# Mutational analysis of a nanobody against an Escherichia coli DUF3168 domain-containing protein

The nanobody covers an exposed strand edge of the Escherichia coli DUF3168 domain-containing protein, together with the hydrophobic surface between that strand and a neighbouring helix. Every structure and outcome described here is a model prediction rather than an experimental result.

Target sequence: MVSDTASDVLDGQAESRITVQIDVWATVPDDADNIREQALDAVRKLAPSVISKTQGYDPDSRLSRATLEFQVIA

Starting nanobody: DVQLVESGGGLVQPGGSLRLSCAASGRTLSILLTGWFRQAPGKAREFVVAINFLGLINDAVSLEGRFTISRDNAKNTVYLQINSLRPEDTAVYYCASGSRVVLGKILREPFFAYWGQGTLVTVSS

Computed backbone of the complex, before any changes:
């Protein structure tokens, strides 16, 4: 069930909210993406919010990046 | 805020073993990157090993697998097992934690926002 309750968080939420960023680097973009999806599956049990996925490439290291960013209340 | 407290340091003989502990308060280590650094006298602090929330481990290749990290989520504690101790392992060992998890790249100090005070390990011949 997608919870609208998480999207309705009110002003005055506890100050313990933290942002977690997971960066996955691999030589092949699909490998980075697959590992990020495994990380997302593991993260779902933490009741994350504000989930964001981005991608990138670093020409200096020749590595592809897949990033997962989310918030949890600690 | 996270407080990290290292323990278990002390004097050991070469060839011996030691287990260091890093107990956390304030936030659970299960969602964080947690690891160990060390600083020998007169040297820069260097990365030893880290574990992320997926249980994946990054370690320094130069340490030849003598350093093993593990985590006990129920106790909110991370351990460093050091085997086959050598005099060059003499250092202050620091526990560190951060909310940035990096896979497939070498971990560096800026990825760790929270640091303990350190525990001294002395390996005497």
């Amino acid at each position: 069930m997608v919870s609208d309750t998480a999207s309705d968080v009110l002003d005055g939420q506890a100050e313990s909210r933290i942002t977690v960023q997971i960066d996955v680097w691999a030589t092949v973009p699909d490998d980075a993406d697959n590992i990020r999806e495994q990380a997302l599956d593991a993260v779902r049990k933490l009741a994350p919010s504000v989930i964001s996925k981005t991608q990138g490439y670093d020409p200096d290291s020749r590595l592809s990046r897949a990033t997962l960013e989310f918030q949890v209340i600690a | 805020d996270v407080q990290l407290v290292e323990s278990g340091g002390g004097l050991v003989q070469p060839g011996g073993s030691l287990r260091l502990s890093c107990a956390a308060s304030g936030r659970t280590l299960s969602i964080l990157l947690t690891g160990w650094f060390r600083q020998a006298p007169g040297k820069a602090r260097e990365f030893v090993v880290a574990i992320n929330f997926l249980g994946l481990i990054n370690d320094a290749v130069s340490l030849e697998g003598r350093f093993t990290i593990s985590r006990d989520n129920a106790k909110n504690t991370v351990y460093l097992q050091i085997n086959s101790l050598r005099p060059e392992d003499t250092a202050v060992y620091y526990c560190a934690s951060g909310s940035r998890v990096v896979l497939g790249k070498i971990l560096r100090e800026p990825f760790f926002a929270y640091w303990g005070q350190g525990t001294l390990v002395t390996v005497s011949s």

Numbering is sequential along each chain, and residues belong to the binder unless assigned to the target. Initially, Ser99, Val101 and Leu103 of CDR3 form backbone hydrogen bonds along target Gln21, Asp23 and Trp25, while Ile31 of CDR1 and Phe53 and Leu54 of CDR2 cover the hydrophobic surface. Each mutant is compared with its parent, the best design so far.

1. F53Y/S99F changes Phe53, which rests against target Ile22 and Val43, and Ser99, whose backbone pairs with target Gln21. The pair is likely detrimental to binding, and the parent stays. The mutant cannot be placed reliably. A hydroxyl on a nonpolar surface or a bulky ring beside the paired strand could be responsible.

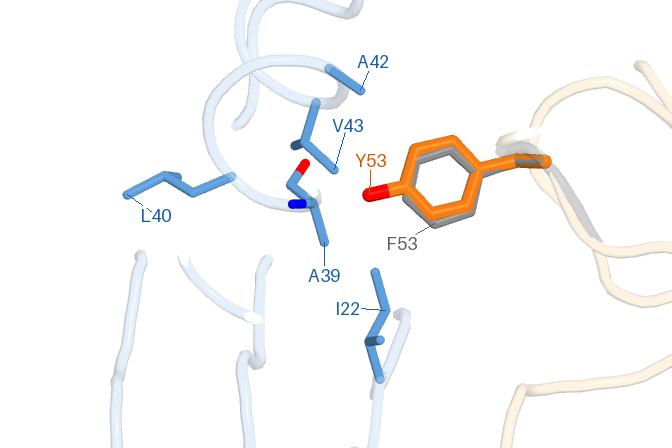
F53Y on the parent's pose near target Ile22 and Val43, with the old side chain gray, the new one orange and target residues blue. Here and below, any dashes link polar atoms that lie close in one sampled model; the text counts only contacts that most of the models share.

2. G98S/L103I alters Gly98, which has no stable contact, and Leu103, which lies against target Val24 and pairs with the backbone of target Asp23 and Trp25. Predicted binding is better, and this mutant becomes the parent. Ile103 keeps the same contacts and Ser98 gains none. The preference of β-branched residues for strands may help, although neither mutation is tested alone.

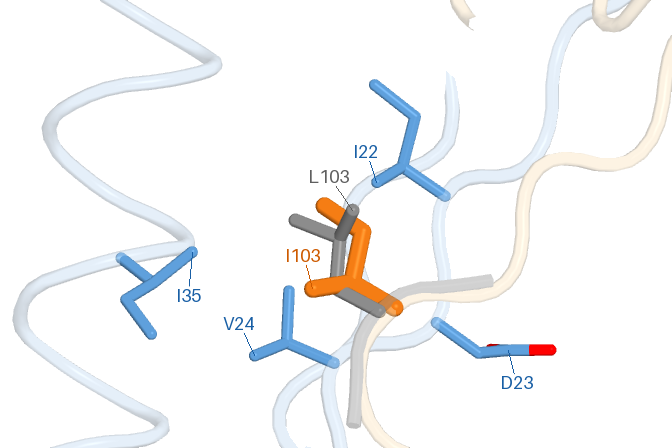
L103I beside target Ile22, Val24 and Ile35.

3. L32A shortens a CDR1 side chain that only grazes target Ile18. The predicted verdict is destabilizing for binding, so Leu32 stays. Ala32 has no lasting contact, Ile31 leaves target Val72, and Ser99 loses a hydrogen bond to the backbone of target Thr19. Leu32 may therefore support the surrounding loops.

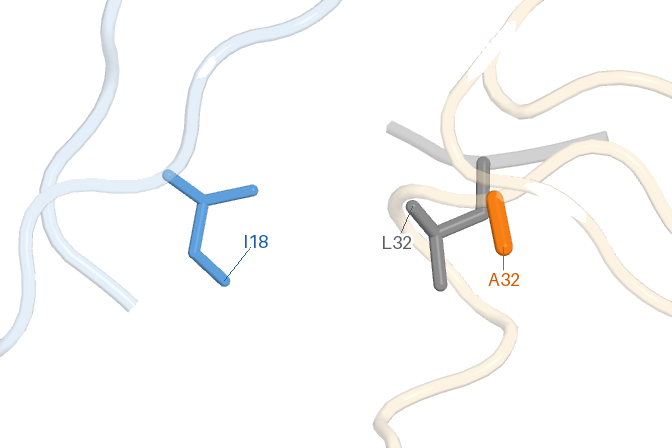
L32A next to target Ile18.

4. S30G/S99R/I103L/K105E changes the noncontacting Ser30, the strand-pairing Ser99 and Ile103, and Lys105, which touches target Trp25 and Leu63 and forms a salt bridge with target Asp58. Modelled with the target, the mutant seems a far weaker binder and is dropped. No dependable pose emerges. Glutamate might repel target Asp58, but the other mutations could also contribute.

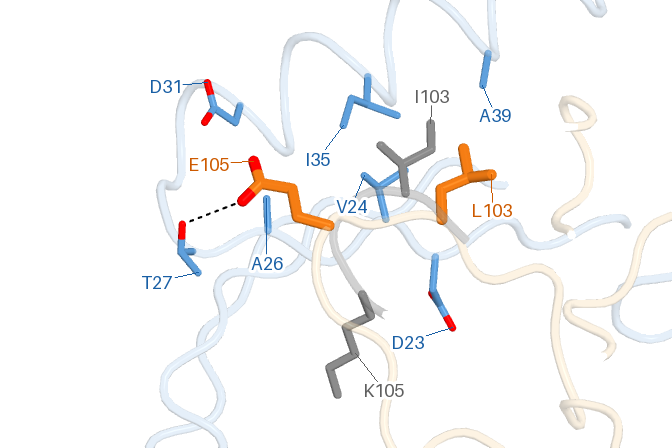
I103L/K105E with target Asp23, Val24, Asp31 and Ile35.

5. I31F/V101G replaces Ile31, which contacts target Leu46 and Val72, and Val101, which pairs with the strand and leans on target Ile22. The mutant likely ranks above the parent as a binder, and both mutations are kept. In a shifted pose, Phe31 meets target Val20, Leu46 and Phe70, while Gly101 preserves the backbone bonds. Arg100 gains a hydrogen bond to target Gln21 and Ile103 reaches target Ile22, although Ser99 loses its hydrogen bonds and Lys105 leaves target Trp25. A larger side chain in CDR1 and a smaller one in CDR3 may together seat the binder more snugly.

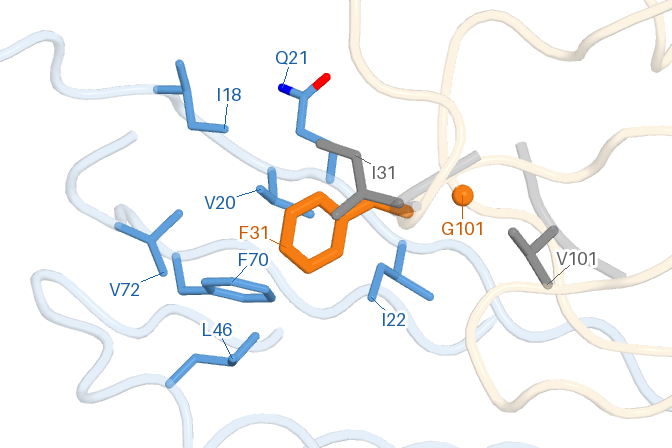
I31F/V101G, with the old binder laid onto the new pose, near target Val20, Ile22, Leu46 and Phe70.

6. R100Q/I103E changes Arg100, which bonds to target Gln21 and forms a salt bridge with target Asp23, and Ile103, which covers target Ile22 and Val24. This is likely very detrimental to binding and is not retained. The pose is uncertain, but glutamine cannot form the salt bridge, and glutamate would bring charge to a nonpolar patch.

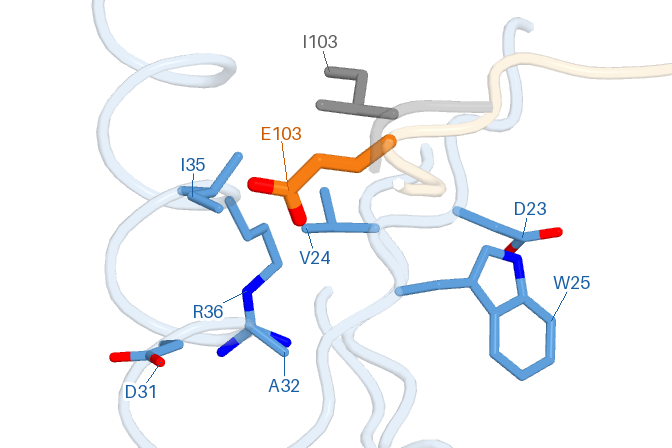
I103E on the parent's pose near target Val24, Asp31 and Ile35.

7. G101V/I106A restores valine at the strand-pairing Gly101 and trims Ile106, which lies against target Trp25 and Leu63. Computed binding is worse, and the parent stands. Val101 touches target Ile22 again, but Ala106 loses its contacts, and a shift in pose takes Phe31 off target Phe70 and breaks the hydrogen bond from Arg100 to target Gln21. Either mutation may account for the decline.

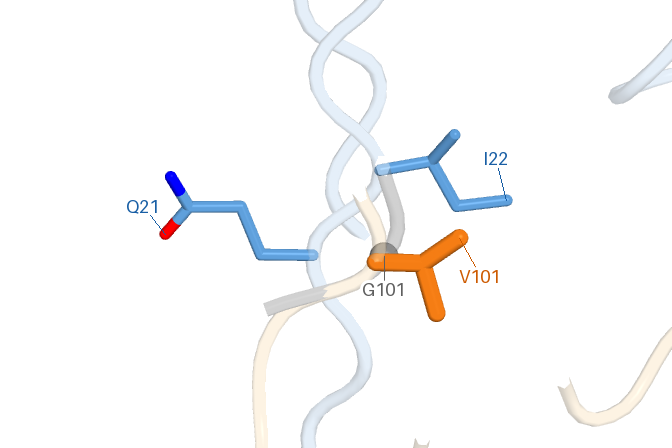
G101V beside target Gln21 and Ile22.

8. G101Y adds a ring where glycine offers only backbone bonds to target Gln21 and Asp23. The mutation is predicted to be strongly destabilizing for binding and is discarded. Tyr101 keeps those bonds and reaches target Val20 and Ile22, yet the binder moves: Phe31 trades target Val20 and Phe70 for target Ile18 and Ala74, and Phe53 trades target Ala39 for target Val20. Bulk here apparently displaces the other loops from better positions.

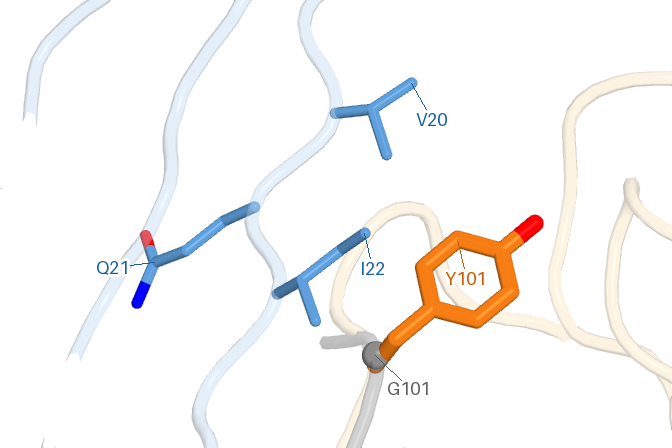
G101Y against target Val20, Gln21 and Ile22.

9. G101H/I103M alters both strand-pairing residues, including the side chain that covers target Ile22 and Val24. In the model, this mutant appears a much weaker binder, and the parent is kept. No reliable complex results. Histidine may crowd the interface as tyrosine seems to, and methionine lacks the β-branch of isoleucine.

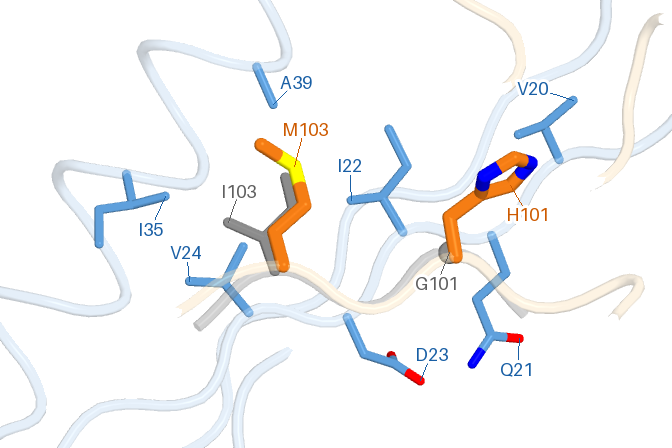
G101H/I103M near target Val20, Ile22, Val24 and Ile35.

10. F31L/F53I/G101K/I103L changes the same strand-pairing positions, along with Phe31, on target Val20, Leu46 and Phe70, and Phe53, on target Ile22 and the helix. The mutant likely ranks far below the parent, which is retained. With no trustworthy pose the causes cannot be separated, although a long, charged residue at position 101 plausibly fits poorly.

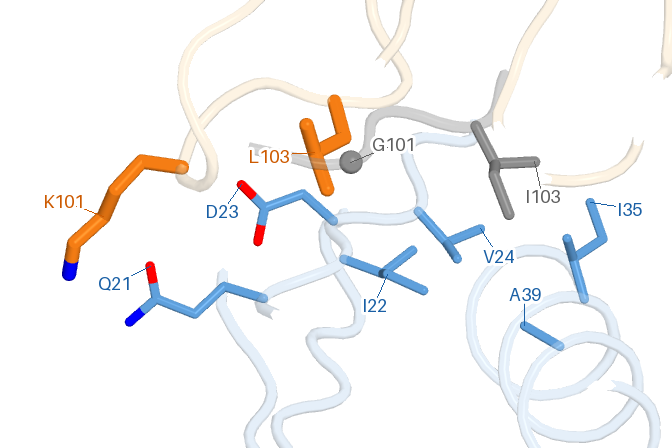
G101K/I103L on the parent's pose near target Gln21, Ile22 and Val24.

11. G104W/F111V affects two CDR3 residues around target Trp25, which Gly104 brushes and Phe111 rests against. Relative to the parent, the pair is likely very harmful to binding and is set aside. The binder's placement is unresolved. Tryptophan may be too large here, or may prevent a loop conformation that glycine allows.

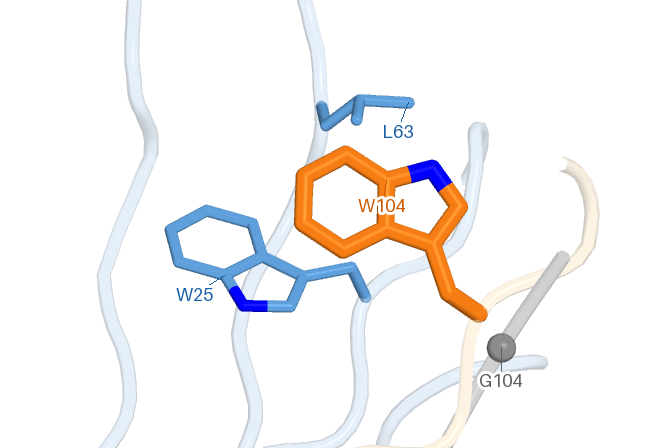
G104W near target Trp25 and Leu63.

12. F31M/V102M replaces the ring lying on target Val20, Leu46 and Phe70 and a valine in light contact with target Asp23 and Trp25. Expected binding is much worse, so neither mutation is kept. The model settles on no clear pose. Flexible methionine may fill the hydrophobic site less well than phenylalanine, or support the strand less well than valine.

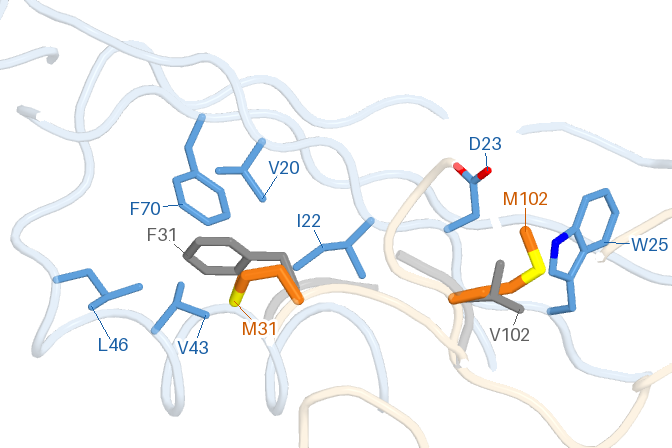
F31M/V102M with target Val20, Asp23, Trp25, Leu46 and Phe70.

13. R100K/G104N changes the arginine that engages target Gln21 and Asp23 and the glycine skirting target Trp25. The prediction is a large destabilization of binding, and the parent remains. Lys100 still touches target Gln21 but makes neither the hydrogen bond nor the salt bridge. Asn104 contacts target Trp25, while Ile106 leaves target Leu63. Positive charge alone may not substitute for arginine's branched, hydrogen-bonding guanidinium group.

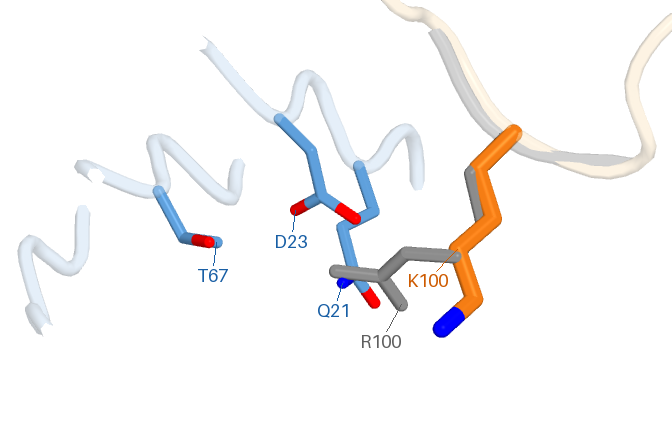
R100K beside target Gln21, Asp23 and Thr67.

14. F31I/F111Y returns Phe31, on target Val20, Leu46 and Phe70, to isoleucine and adds a hydroxyl to Phe111, on target Trp25. The modelled mutant is seemingly a far weaker binder and is not carried forward. Its pose is unreliable. Isoleucine may be too small once position 101 is glycine, though an effect of Tyr111 cannot be excluded.

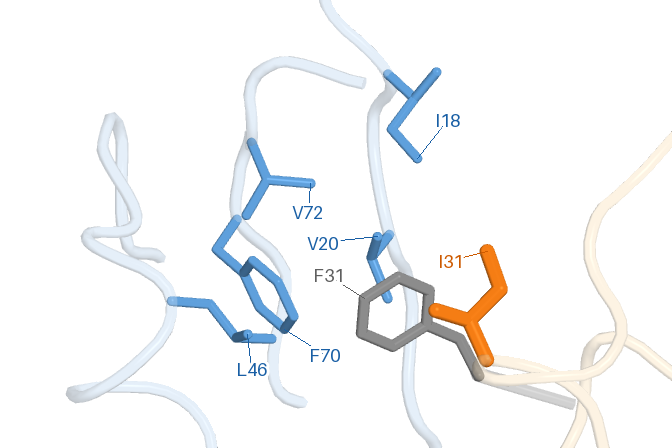
F31I on the parent's pose among target Val20, Leu46 and Phe70.

15. G101V/F111V enlarges the glycine paired with target Gln21 and Asp23 and removes the ring touching target Trp25. The binder likely ranks far below the parent, which stays. No credible pose is available to explain this. Each mutation has already appeared in a mutant predicted to be weaker, so either could be responsible.

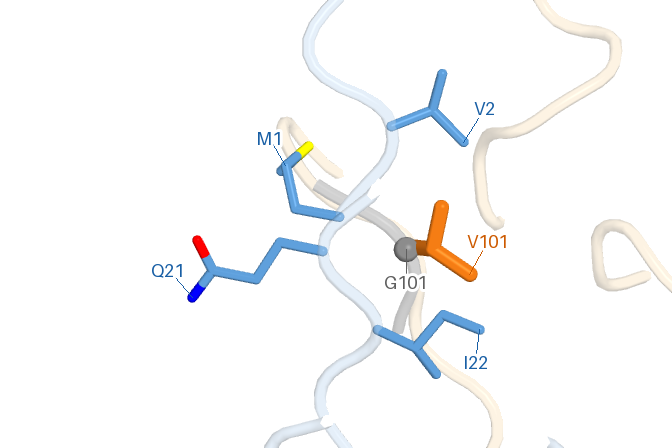
G101V near target Met1, Val2, Gln21 and Ile22.

16. L54I/R100K makes conservative changes to Leu54, which contacts target Ala39, and Arg100, the partner of target Gln21 and Asp23. The combination is likely highly detrimental to binding and is dropped. Ile54 loses its hold on the helix. Lys100 keeps the salt bridge this time but again lacks the hydrogen bond to target Gln21, a loss that may matter in both lysine mutants.

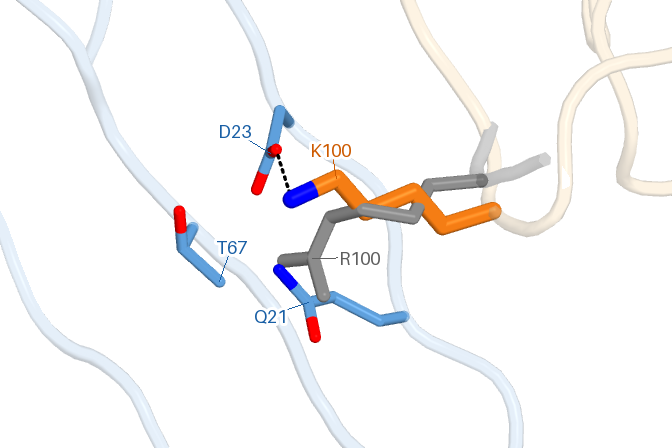
R100K with target Gln21, Asp23 and Thr67.

17. K105G removes a lysine that has no persistent target contact in the present parent. Predicted binding is better, and the mutant becomes the parent. Gly105 only skims target Trp25 and Leu63, and Ile106 comes away from the latter. These contacts do not explain the gain, although glycine may ease the turn of the loop.

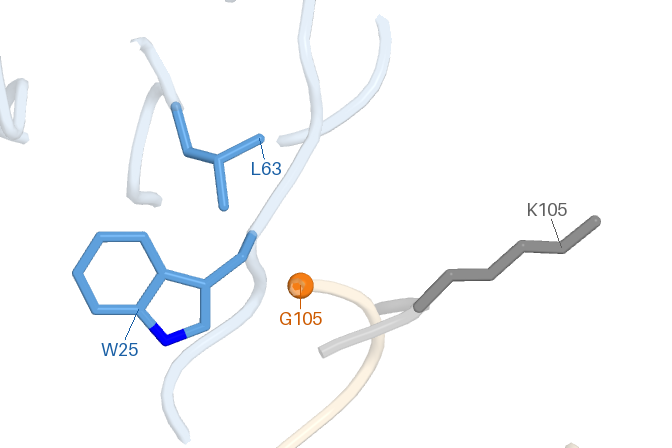
K105G, with the old binder laid onto the new pose, near target Trp25 and Leu63.

18. L54R/G105V changes Leu54, now in marginal contact with target Ala39 and Ala42, and Gly105, at the edge of target Trp25 and Leu63. The computed verdict is strongly destabilizing for binding, and the parent is kept. The complex is poorly defined. Arginine may be ill suited to the nonpolar helix face, and valine may restrict the loop.

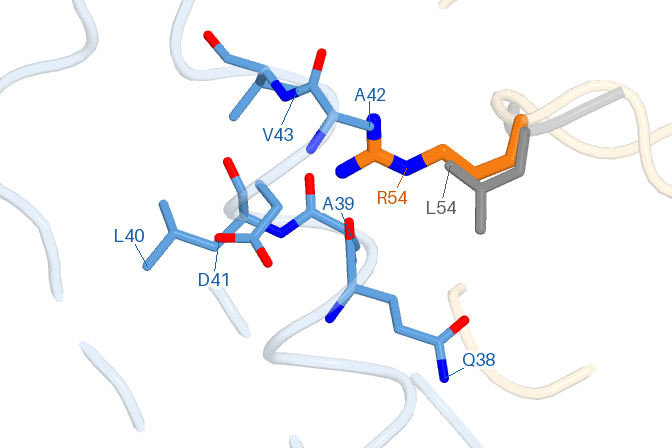
L54R on the parent's pose near target Gln38, Ala39 and Ala42.

19. F53L/I57T/P110R/F111T changes Phe53, on target Ile22, Ala39, Ala42 and Val43, and Phe111, on target Trp25, together with the noncontacting Ile57 and Pro110. The mutant likely ranks above the parent as a binder, and all four mutations are kept. Leu53 retains only target Ile22, while Thr57, Arg110 and Thr111 make no stable contact. The contacts do not account for the improvement, and no single mutation can be credited.

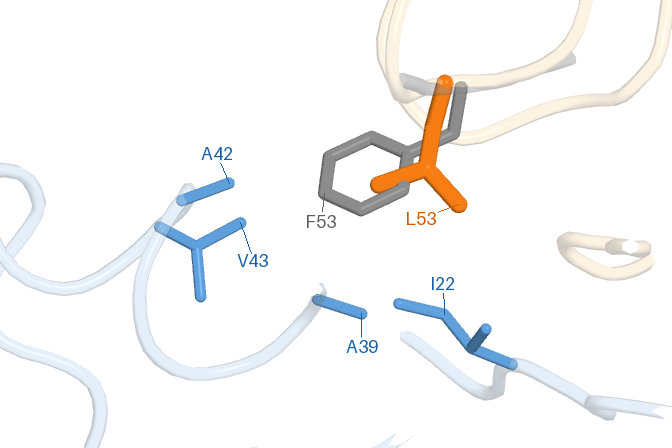
F53L beside target Ile22, Ala39, Ala42 and Val43.

The best design overall carries I31F/F53L/I57T/G98S/V101G/L103I/K105G/P110R/F111T. It is predicted to bind far better than the starting nanobody, and its interface is modelled with confidence.

Final nanobody: DVQLVESGGGLVQPGGSLRLSCAASGRTLSFLLTGWFRQAPGKAREFVVAINLLGLTNDAVSLEGRFTISRDNAKNTVYLQINSLRPEDTAVYYCASSSRGVIGGILRERTFAYWGQGTLVTVSS

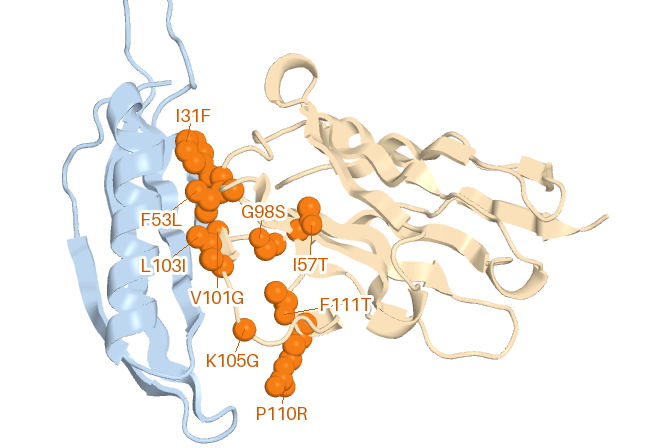
The final complex, with the target pale blue, the binder pale orange and side chains that differ from the start as orange spheres.

The predictions favor a CDR3 that pairs with the backbone of target Gln21, Asp23 and Trp25. Along this stretch they prefer arginine at position 100, engaging both target Gln21 and Asp23, glycine at 101, and isoleucine at 103, against target Val24 and Ile35. On the adjoining hydrophobic surface they favor phenylalanine at 31, against target Val20, Val43 and Leu46, and a nonpolar residue at 53, where leucine suffices to cover target Ile22 in the final design. At the periphery, single mutations support leucine over alanine at 32 and glycine over lysine at 105.

The predictions disfavor bulk at position 101 alongside Phe31, even when it adds contacts. Mutants that replace Arg100, Phe31 or Ile103, enlarge Gly104, or bring polar groups to positions 53 and 54 are also predicted to bind less well, although these preferences are less certain because each such mutation comes with others.